# Editing a minibinder against a bacterial CdiA-CT RNase A domain

The target is a CdiA-CT RNase A domain-containing protein from Enterobacterales, and the sequence may cover just one of its domains. The binding site is a short helix and neighboring loops.

Target sequence: MKIWGHAIRGHVGKINAQLLARFEADPKIRASSTFTDMKTADWAIGNGVAANQDKISAFMAGSDTRIILNYESSTNIGRVIYKGQTKSIDSNKVVIVIDKDPLMPNGYRIQTAYPR

Starting binder, 91 residues: NRKELRKKLRLIIYNLVKQLKGVLSKRDRKKVLKAIMEMFGLDEIDDDVEMSEEDMRAIRRAMRRAMRRYLKENFGIKFEFEEEEEEEEEE

Here is the predicted structure of the unmutated complex.
């Protein structure tokens, strides 16, 4: 399990029942999503970070404490249910939220990640 | 425990469908049951899925809302399900 595994666990391997229940638990969200499994999540996040290295470098040099990265995979990596719908849609798009974290060797951590 | 989770989720649906006795035929109740089970993915539950009692309550509310919408859209029925937060139901 990668170092971000605990941070993203709420978005990995969820069944439709769990996805639909999130709208009841948090009425403000507009979508509820899951990576297919942890292996897929690790692969997608790793590729997303690699593809966005220039943005991460600029972020680390700047004063913002959080950056939101997007990555589009060549294959589907998860499923999304949009508020008001009951069926999931396959997704190849990943959101990665990175916070600066001086306790980390590279100065940042994956705060969360999820398909969109 | 994996069997118990699957059994608990199915029991939630069965108890909600049971409230439709006298409102829908047996055939139509089976249609509702099948539709909600497919919608919530209960035929494909991964044995490694973990759920808290809080998660189970949220799922019950989601199923009730989904079933209410399904009844309205497919049968033209506005139906109010009983709350199943049981600590207070027998007052």

At the start, binder Met39 and Phe40, in the second helix, lie against target Asn16, Ala17, Leu20 and Thr86. Binder Met51, in a loop, rests on target Gln18, and the binder's third helix covers target Ala17, Leu20, Ala21 and Glu24.

All structures and binding changes here are a model's predictions, not measurements. Every edit is in the binder, and each mutant is compared with the baseline, the best design so far.

## Tryptophan in place of Met51, isoleucine in place of Ala58

This mutant ranks worse and is set aside. Met51 and Ala58 originally touch target Gln18 and Ala21, but the mutant cannot be placed reliably. A bulky indole or a β-branched helix residue could be responsible.

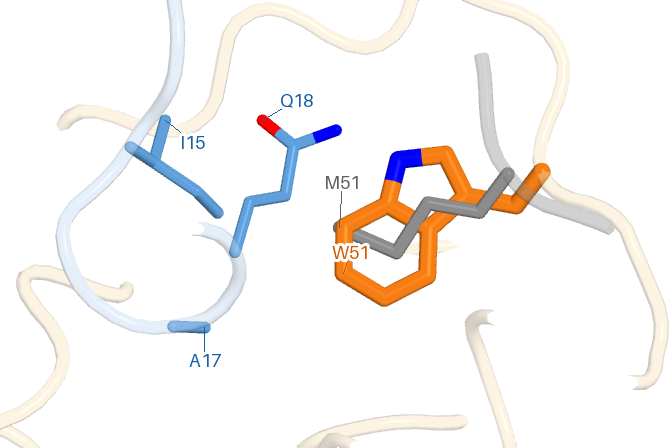
Tryptophan in place of Met51, overlaid on the earlier pose near target Ile15, Ala17 and Gln18, with the old side chain gray, the new one orange and target residues blue. These views use one predicted model apiece and draw its polar contacts as dashes; the text goes by what most predictions agree on, which may be fewer bonds.

## Tyrosine in place of Met39, histidine in place of Glu50

The ranking is essentially unchanged, so the baseline stays. The pose shifts, and Tyr39 hydrogen-bonds to target Glu24 where Met39 met target Asn16 and Thr86. His50 loses a marginal touch on target Gln18. Binder Glu44 gains a salt bridge to target Lys87, while Phe40 loses its backbone hydrogen bond to target Ala17; gains and losses may cancel.

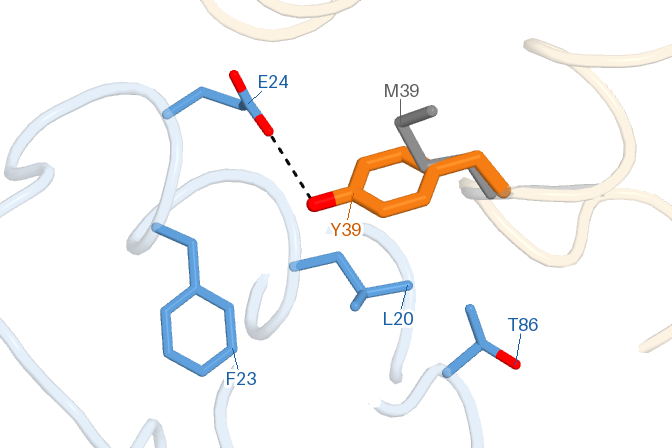
Tyrosine in place of Met39 near target Leu20, Phe23, Glu24 and Thr86, with the old binder overlaid on the new pose.

## Threonine in place of Met51, lysine in place of Arg65

The pair underperforms in silico and is dropped. The baseline has Met51 on target Gln18 and Arg65 salt-bridged to target Glu24. Both replacements are shorter, but with the mutant's placement uncertain, contacts cannot explain the result.

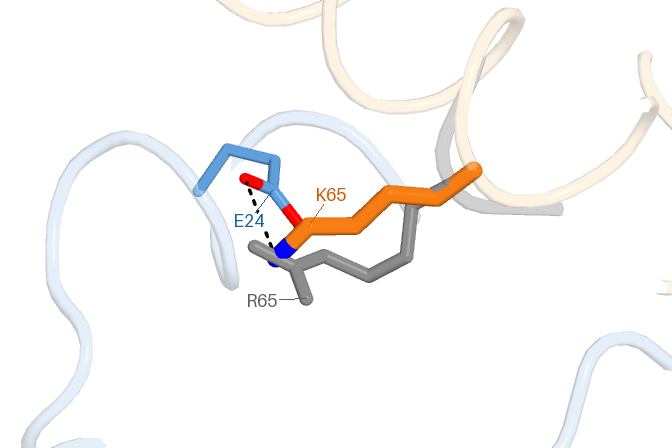
Lysine in place of Arg65, with target Glu24.

## Threonine in place of Glu4, leucine in place of Ala58

This mutant ranks far better and becomes the baseline. Position 4 has no stable target contact either way. Where Ala58 touched target Ala21, Leu58 reaches target Glu24 and Ala25, though Ile59 slips off target Ala21. Leucine suits helices and can cover the small alanine and glutamate's hydrocarbon stem, making it the likelier contributor, although neither edit is tested alone.

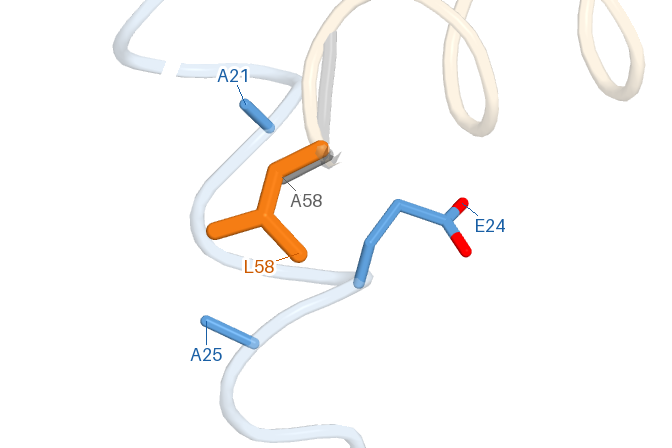
Leucine in place of Ala58, with target Ala21, Glu24 and Ala25.

## Phenylalanine in place of Met51, lysine in place of Glu80

The combination is computed to be favorable, and both edits carry forward. Phe51 keeps methionine's contact with target Gln18 and adds target Ile15, while position 80 stays clear of the interface. A flat ring plausibly suits that hydrophobic loop residue, but the charge reversal could also contribute.

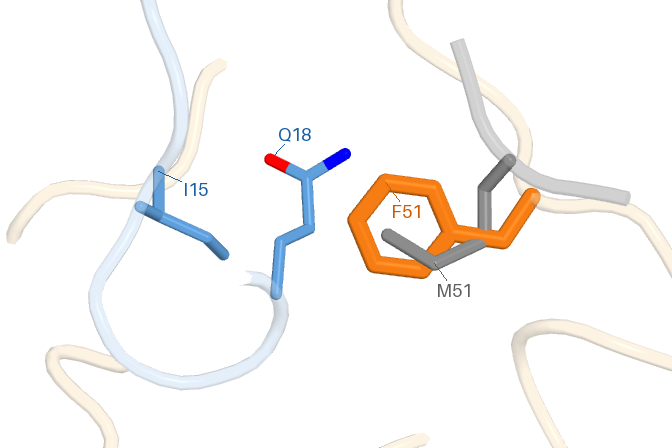
Phenylalanine in place of Met51, with target Ile15 and Gln18.

## Histidine in place of Arg61, lysine in place of Arg65

These edits rank worse and are not kept. In the baseline, both arginines form salt bridges with target Glu24. Lys65 preserves its bridge, but the shorter, mostly neutral His61 only leans against the glutamate. Weaker charge pairing is a possible cause.

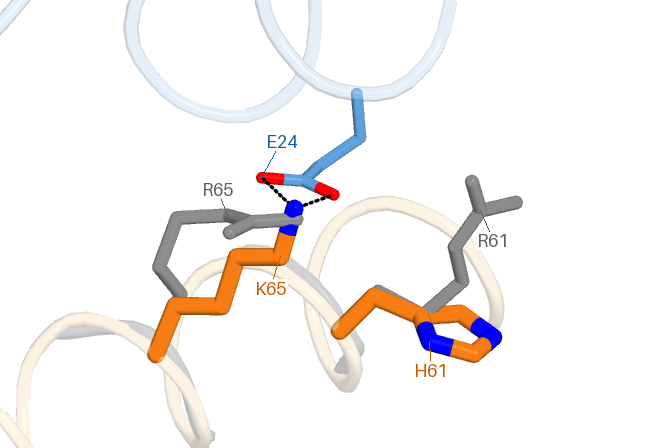
Histidine and lysine in place of Arg61 and Arg65, with target Glu24.

## Alanine in place of Ile45

This single edit outperforms the baseline in silico and is adopted. The loop residue gives up its contact with target Ile15, and the first helix moves in: binder Leu5 meets target Ile15 and Gln18, and Arg6 meets target Ile15. Trimming the side chain seems to make room for them. The gain comes despite lost contacts from Met39, Phe51 and Ala62 to target Asn16, Gln18 and Leu20, respectively.

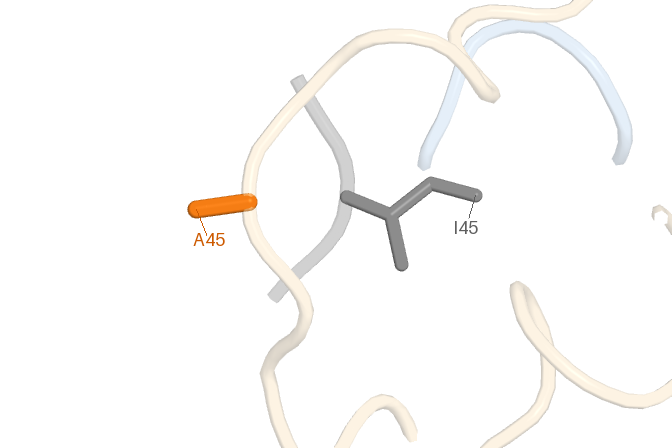
Alanine in place of Ile45, with the old binder overlaid on the new pose and no target residue near enough to draw.

## Valine in place of Leu5, isoleucine in place of Met39

The mutant is computed to be unfavorable and is discarded. Val5 loses leucine's hold on target Ile15 and Gln18, and binder Val49, Glu50 and Ile59 also lose contacts there, though Phe51 moves in. Ile39 stays on target Thr86 and adds a backbone hydrogen bond to target Asn16, so suspicion falls on the valine.

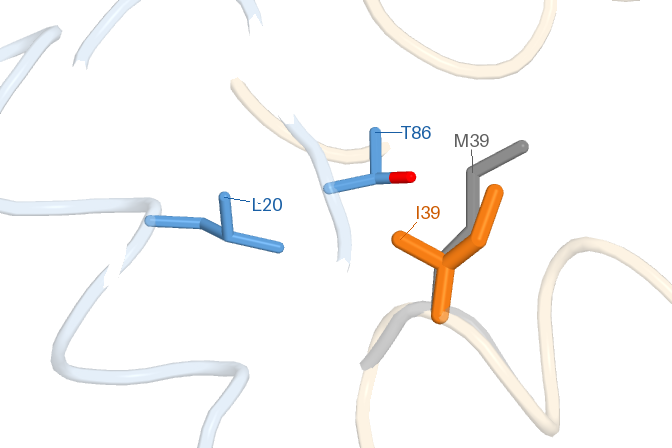
Isoleucine in place of Met39, with target Leu20 and Thr86.

## Isoleucine in place of Met39, alanine in place of Val49

This pair ranks far worse, leaving the baseline as it is. Ile39 again meets target Thr86 and Asn16. Val49 sat against target Ile15, whereas Ala49 only grazes target Gln18. Uncovering the hydrophobic isoleucine is the likely cost.

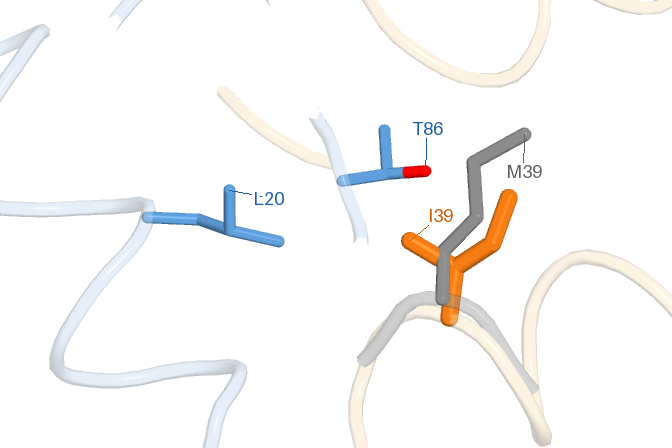
Isoleucine in place of Met39 in the Ala49 mutant, with target Leu20 and Thr86.

## Lysine in place of Arg27, isoleucine in place of Met39

The computed effect is neutral, and neither edit is kept. Position 27 does not engage the target, and Ile39 repeats its contacts with target Thr86 and Asn16. Binder Ile59 leaves target Ala21 and Val49 leaves target Ile15, so that valine contact alone may not explain the previous drop.

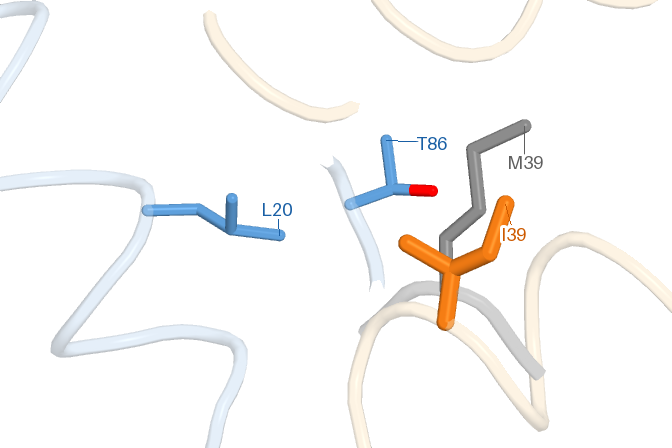
Isoleucine in place of Met39 in the Lys27 mutant, with target Leu20 and Thr86.

## Lysine in place of Glu82

The mutant ranks level with the baseline, which stands. Neither residue at this fourth-helix position holds a target contact, probably why reversing the charge matters little. Binder Ile59 comes off target Ala21 without evident cost.

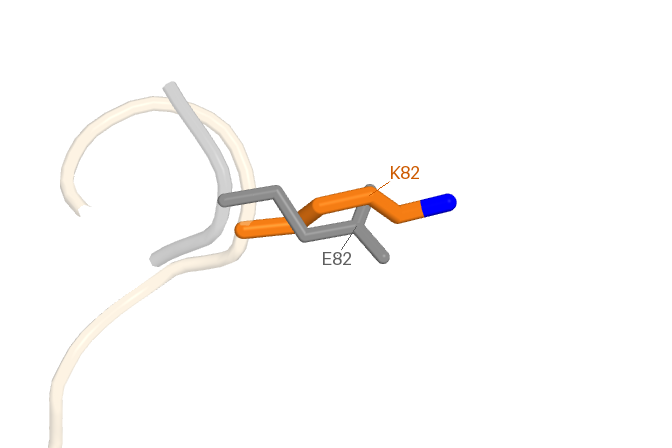
Lysine in place of Glu82, with no target residue near enough to draw.

## Isoleucine in place of Phe40, aspartate in place of Arg65

Together these are computed to be strongly unfavorable and are dropped. Ile40 keeps backbone hydrogen bonding to target Ala17 and extends it to Asn16, but loses the ring's contact with target Leu20. Asp65 replaces a salt bridge with a negative charge beside target Glu24. Binder Leu5 and Arg6 also disengage. Repulsion and lost packing could each contribute.

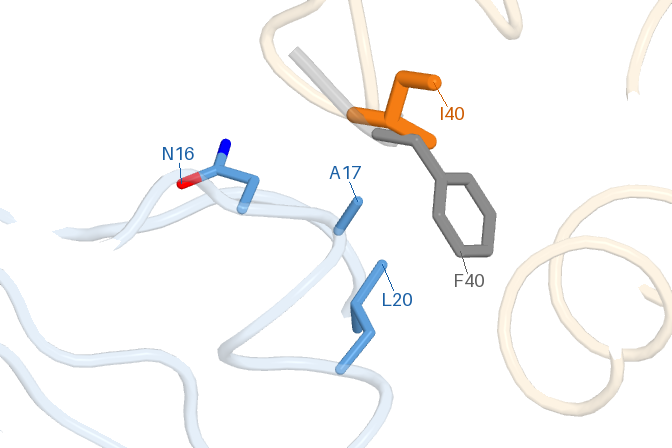
Isoleucine in place of Phe40, with target Asn16, Ala17 and Leu20.

## Lysine in place of Arg27, tyrosine in place of Met37

The ranking barely moves, so the baseline remains. Neither position contacts the target steadily, before or after. Binder Leu5 and Arg6 let go, while Met39, Phe51 and Ala62 regain target Asn16, Gln18 and Leu20, perhaps in compensation.

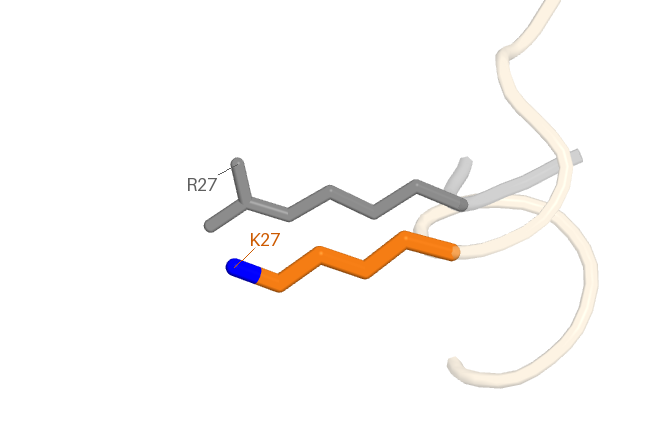
Lysine in place of Arg27, with no target residue near enough to draw.

## Isoleucine in place of Met39, alanine in place of Glu89

This mutant performs about the same in silico and is not adopted. Ile39 rests on target Thr86 as methionine does, and position 89 remains outside the interface, consistent with little change.

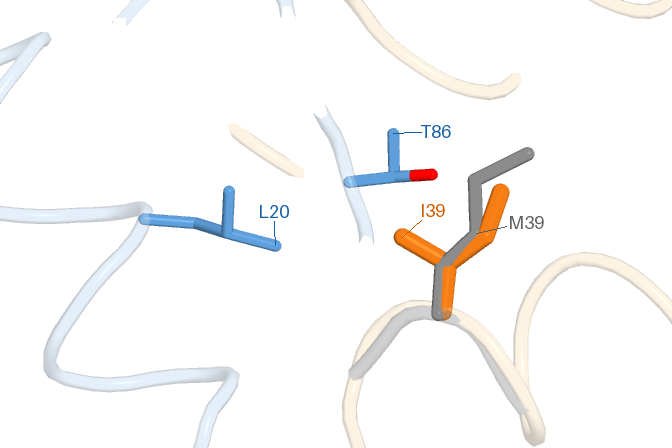
Isoleucine in place of Met39 in the Ala89 mutant, with target Leu20 and Thr86.

## Valine in place of Leu5

Alone, this edit ranks worse and is set aside. Valine no longer reaches target Ile15 or Gln18, and binder Ile59 and Ala62 lose target Gln18 and Glu24, despite gains elsewhere. Shorter reach and valine's poorer fit to helices may both matter. The edit is enough to account for the earlier decline alongside Ile39.

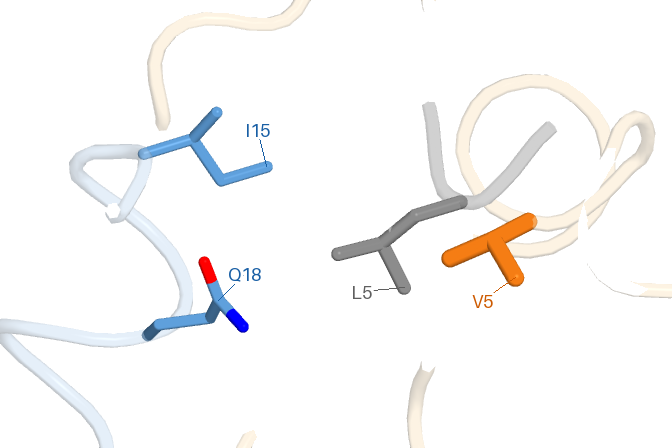
Valine in place of Leu5, with target Ile15 and Gln18.

## Glutamate in place of Leu58, tyrosine in place of Arg61

The mutant underperforms badly in silico and is discarded. Leu58 covered target Glu24 and Ala25, and Arg61 paired with that glutamate; now no dependable binding arrangement emerges. Adding an acid while removing a positive charge plausibly clashes with this acidic spot.

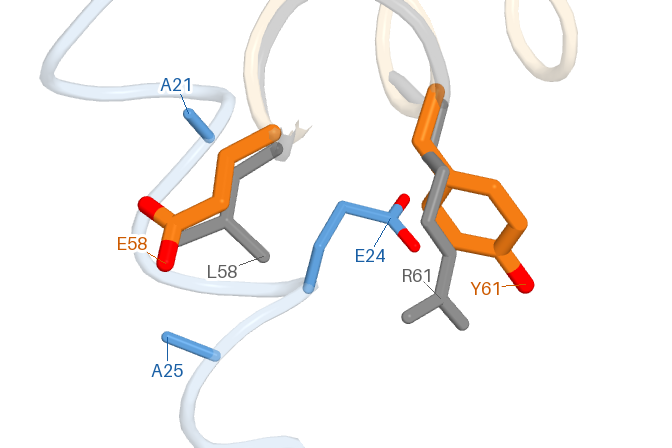
Glutamate and tyrosine in place of Leu58 and Arg61, overlaid on the earlier pose near target Ala21, Glu24 and Ala25.

## Isoleucine in place of Met39

By itself, this edit is computed to be neutral, and methionine stays. Either side chain lies on target Thr86. Binder Arg61 loses its salt bridge to target Glu24 without clear penalty, so that bridge may be dispensable. This result also points to Ala49 as the main liability in their earlier pairing.

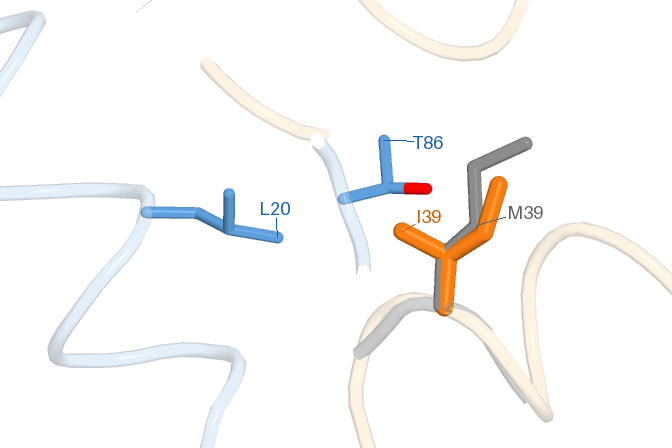
Isoleucine alone in place of Met39, with target Leu20 and Thr86.

## Aspartate in place of Phe40

The edit ranks far worse and is not kept. Asp40 hydrogen-bonds to the backbone of target Ala17 but gives up the ring's packing on target Ala17 and Leu20. The pose shifts, pulling binder Arg6 and Val49 off target Ile15 and Met39 off target Thr86. A small charged group appears poorly suited to this nonpolar patch.

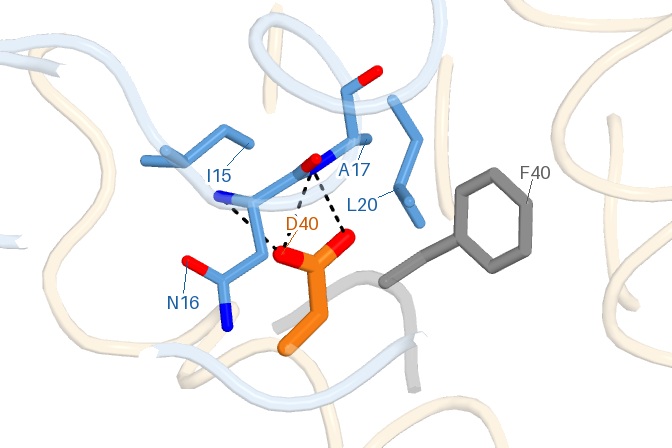
Aspartate in place of Phe40, with target Ile15, Asn16, Ala17 and Leu20.

## The final design

The best design carries Thr4, Ala45, Phe51, Leu58 and Lys80. It ranks far better than the start, with a confidently predicted interface.

Final sequence: NRKTLRKKLRLIIYNLVKQLKGVLSKRDRKKVLKAIMEMFGLDEADDDVEFSEEDMRLIRRAMRRAMRRYLKENFGIKFKFEEEEEEEEEE

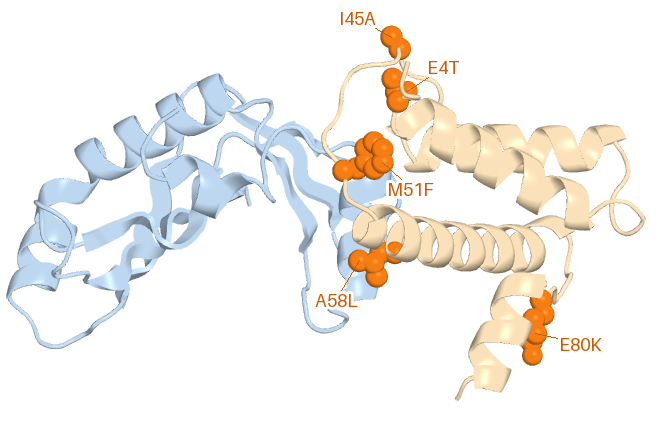
The final complex, with the target pale blue, the binder pale orange and side chains that differ from the start as orange spheres.

## What the predictions favor

The predictions favor nonpolar cover along the target helix: phenylalanine at binder position 40 over target Ala17 and Leu20, with a backbone hydrogen bond to Ala17, and leucine at 58 over target Glu24 and Ala25. Binder Ile59 lies between them, on target Ala17, Gln18 and Ala21.

Around target Ile15, they favor leucine at binder position 5, valine at 49 and a small residue at 45, which seems to admit the first helix. Binder Asp55 and the Glu50 backbone hydrogen-bond to target Gln18. Phe51 arrives in an improved mutant but has no steady contact in the final model.

Target Glu24 appears best served by positive side chains, here binder Arg61 and Arg65. Position 39 accepts methionine or isoleucine against target Thr86, and edits confined to positions outside the interface change little. The predictions argue against shortening binder Leu5 or Val49, putting a charge in place of Phe40, or placing acids beside target Glu24.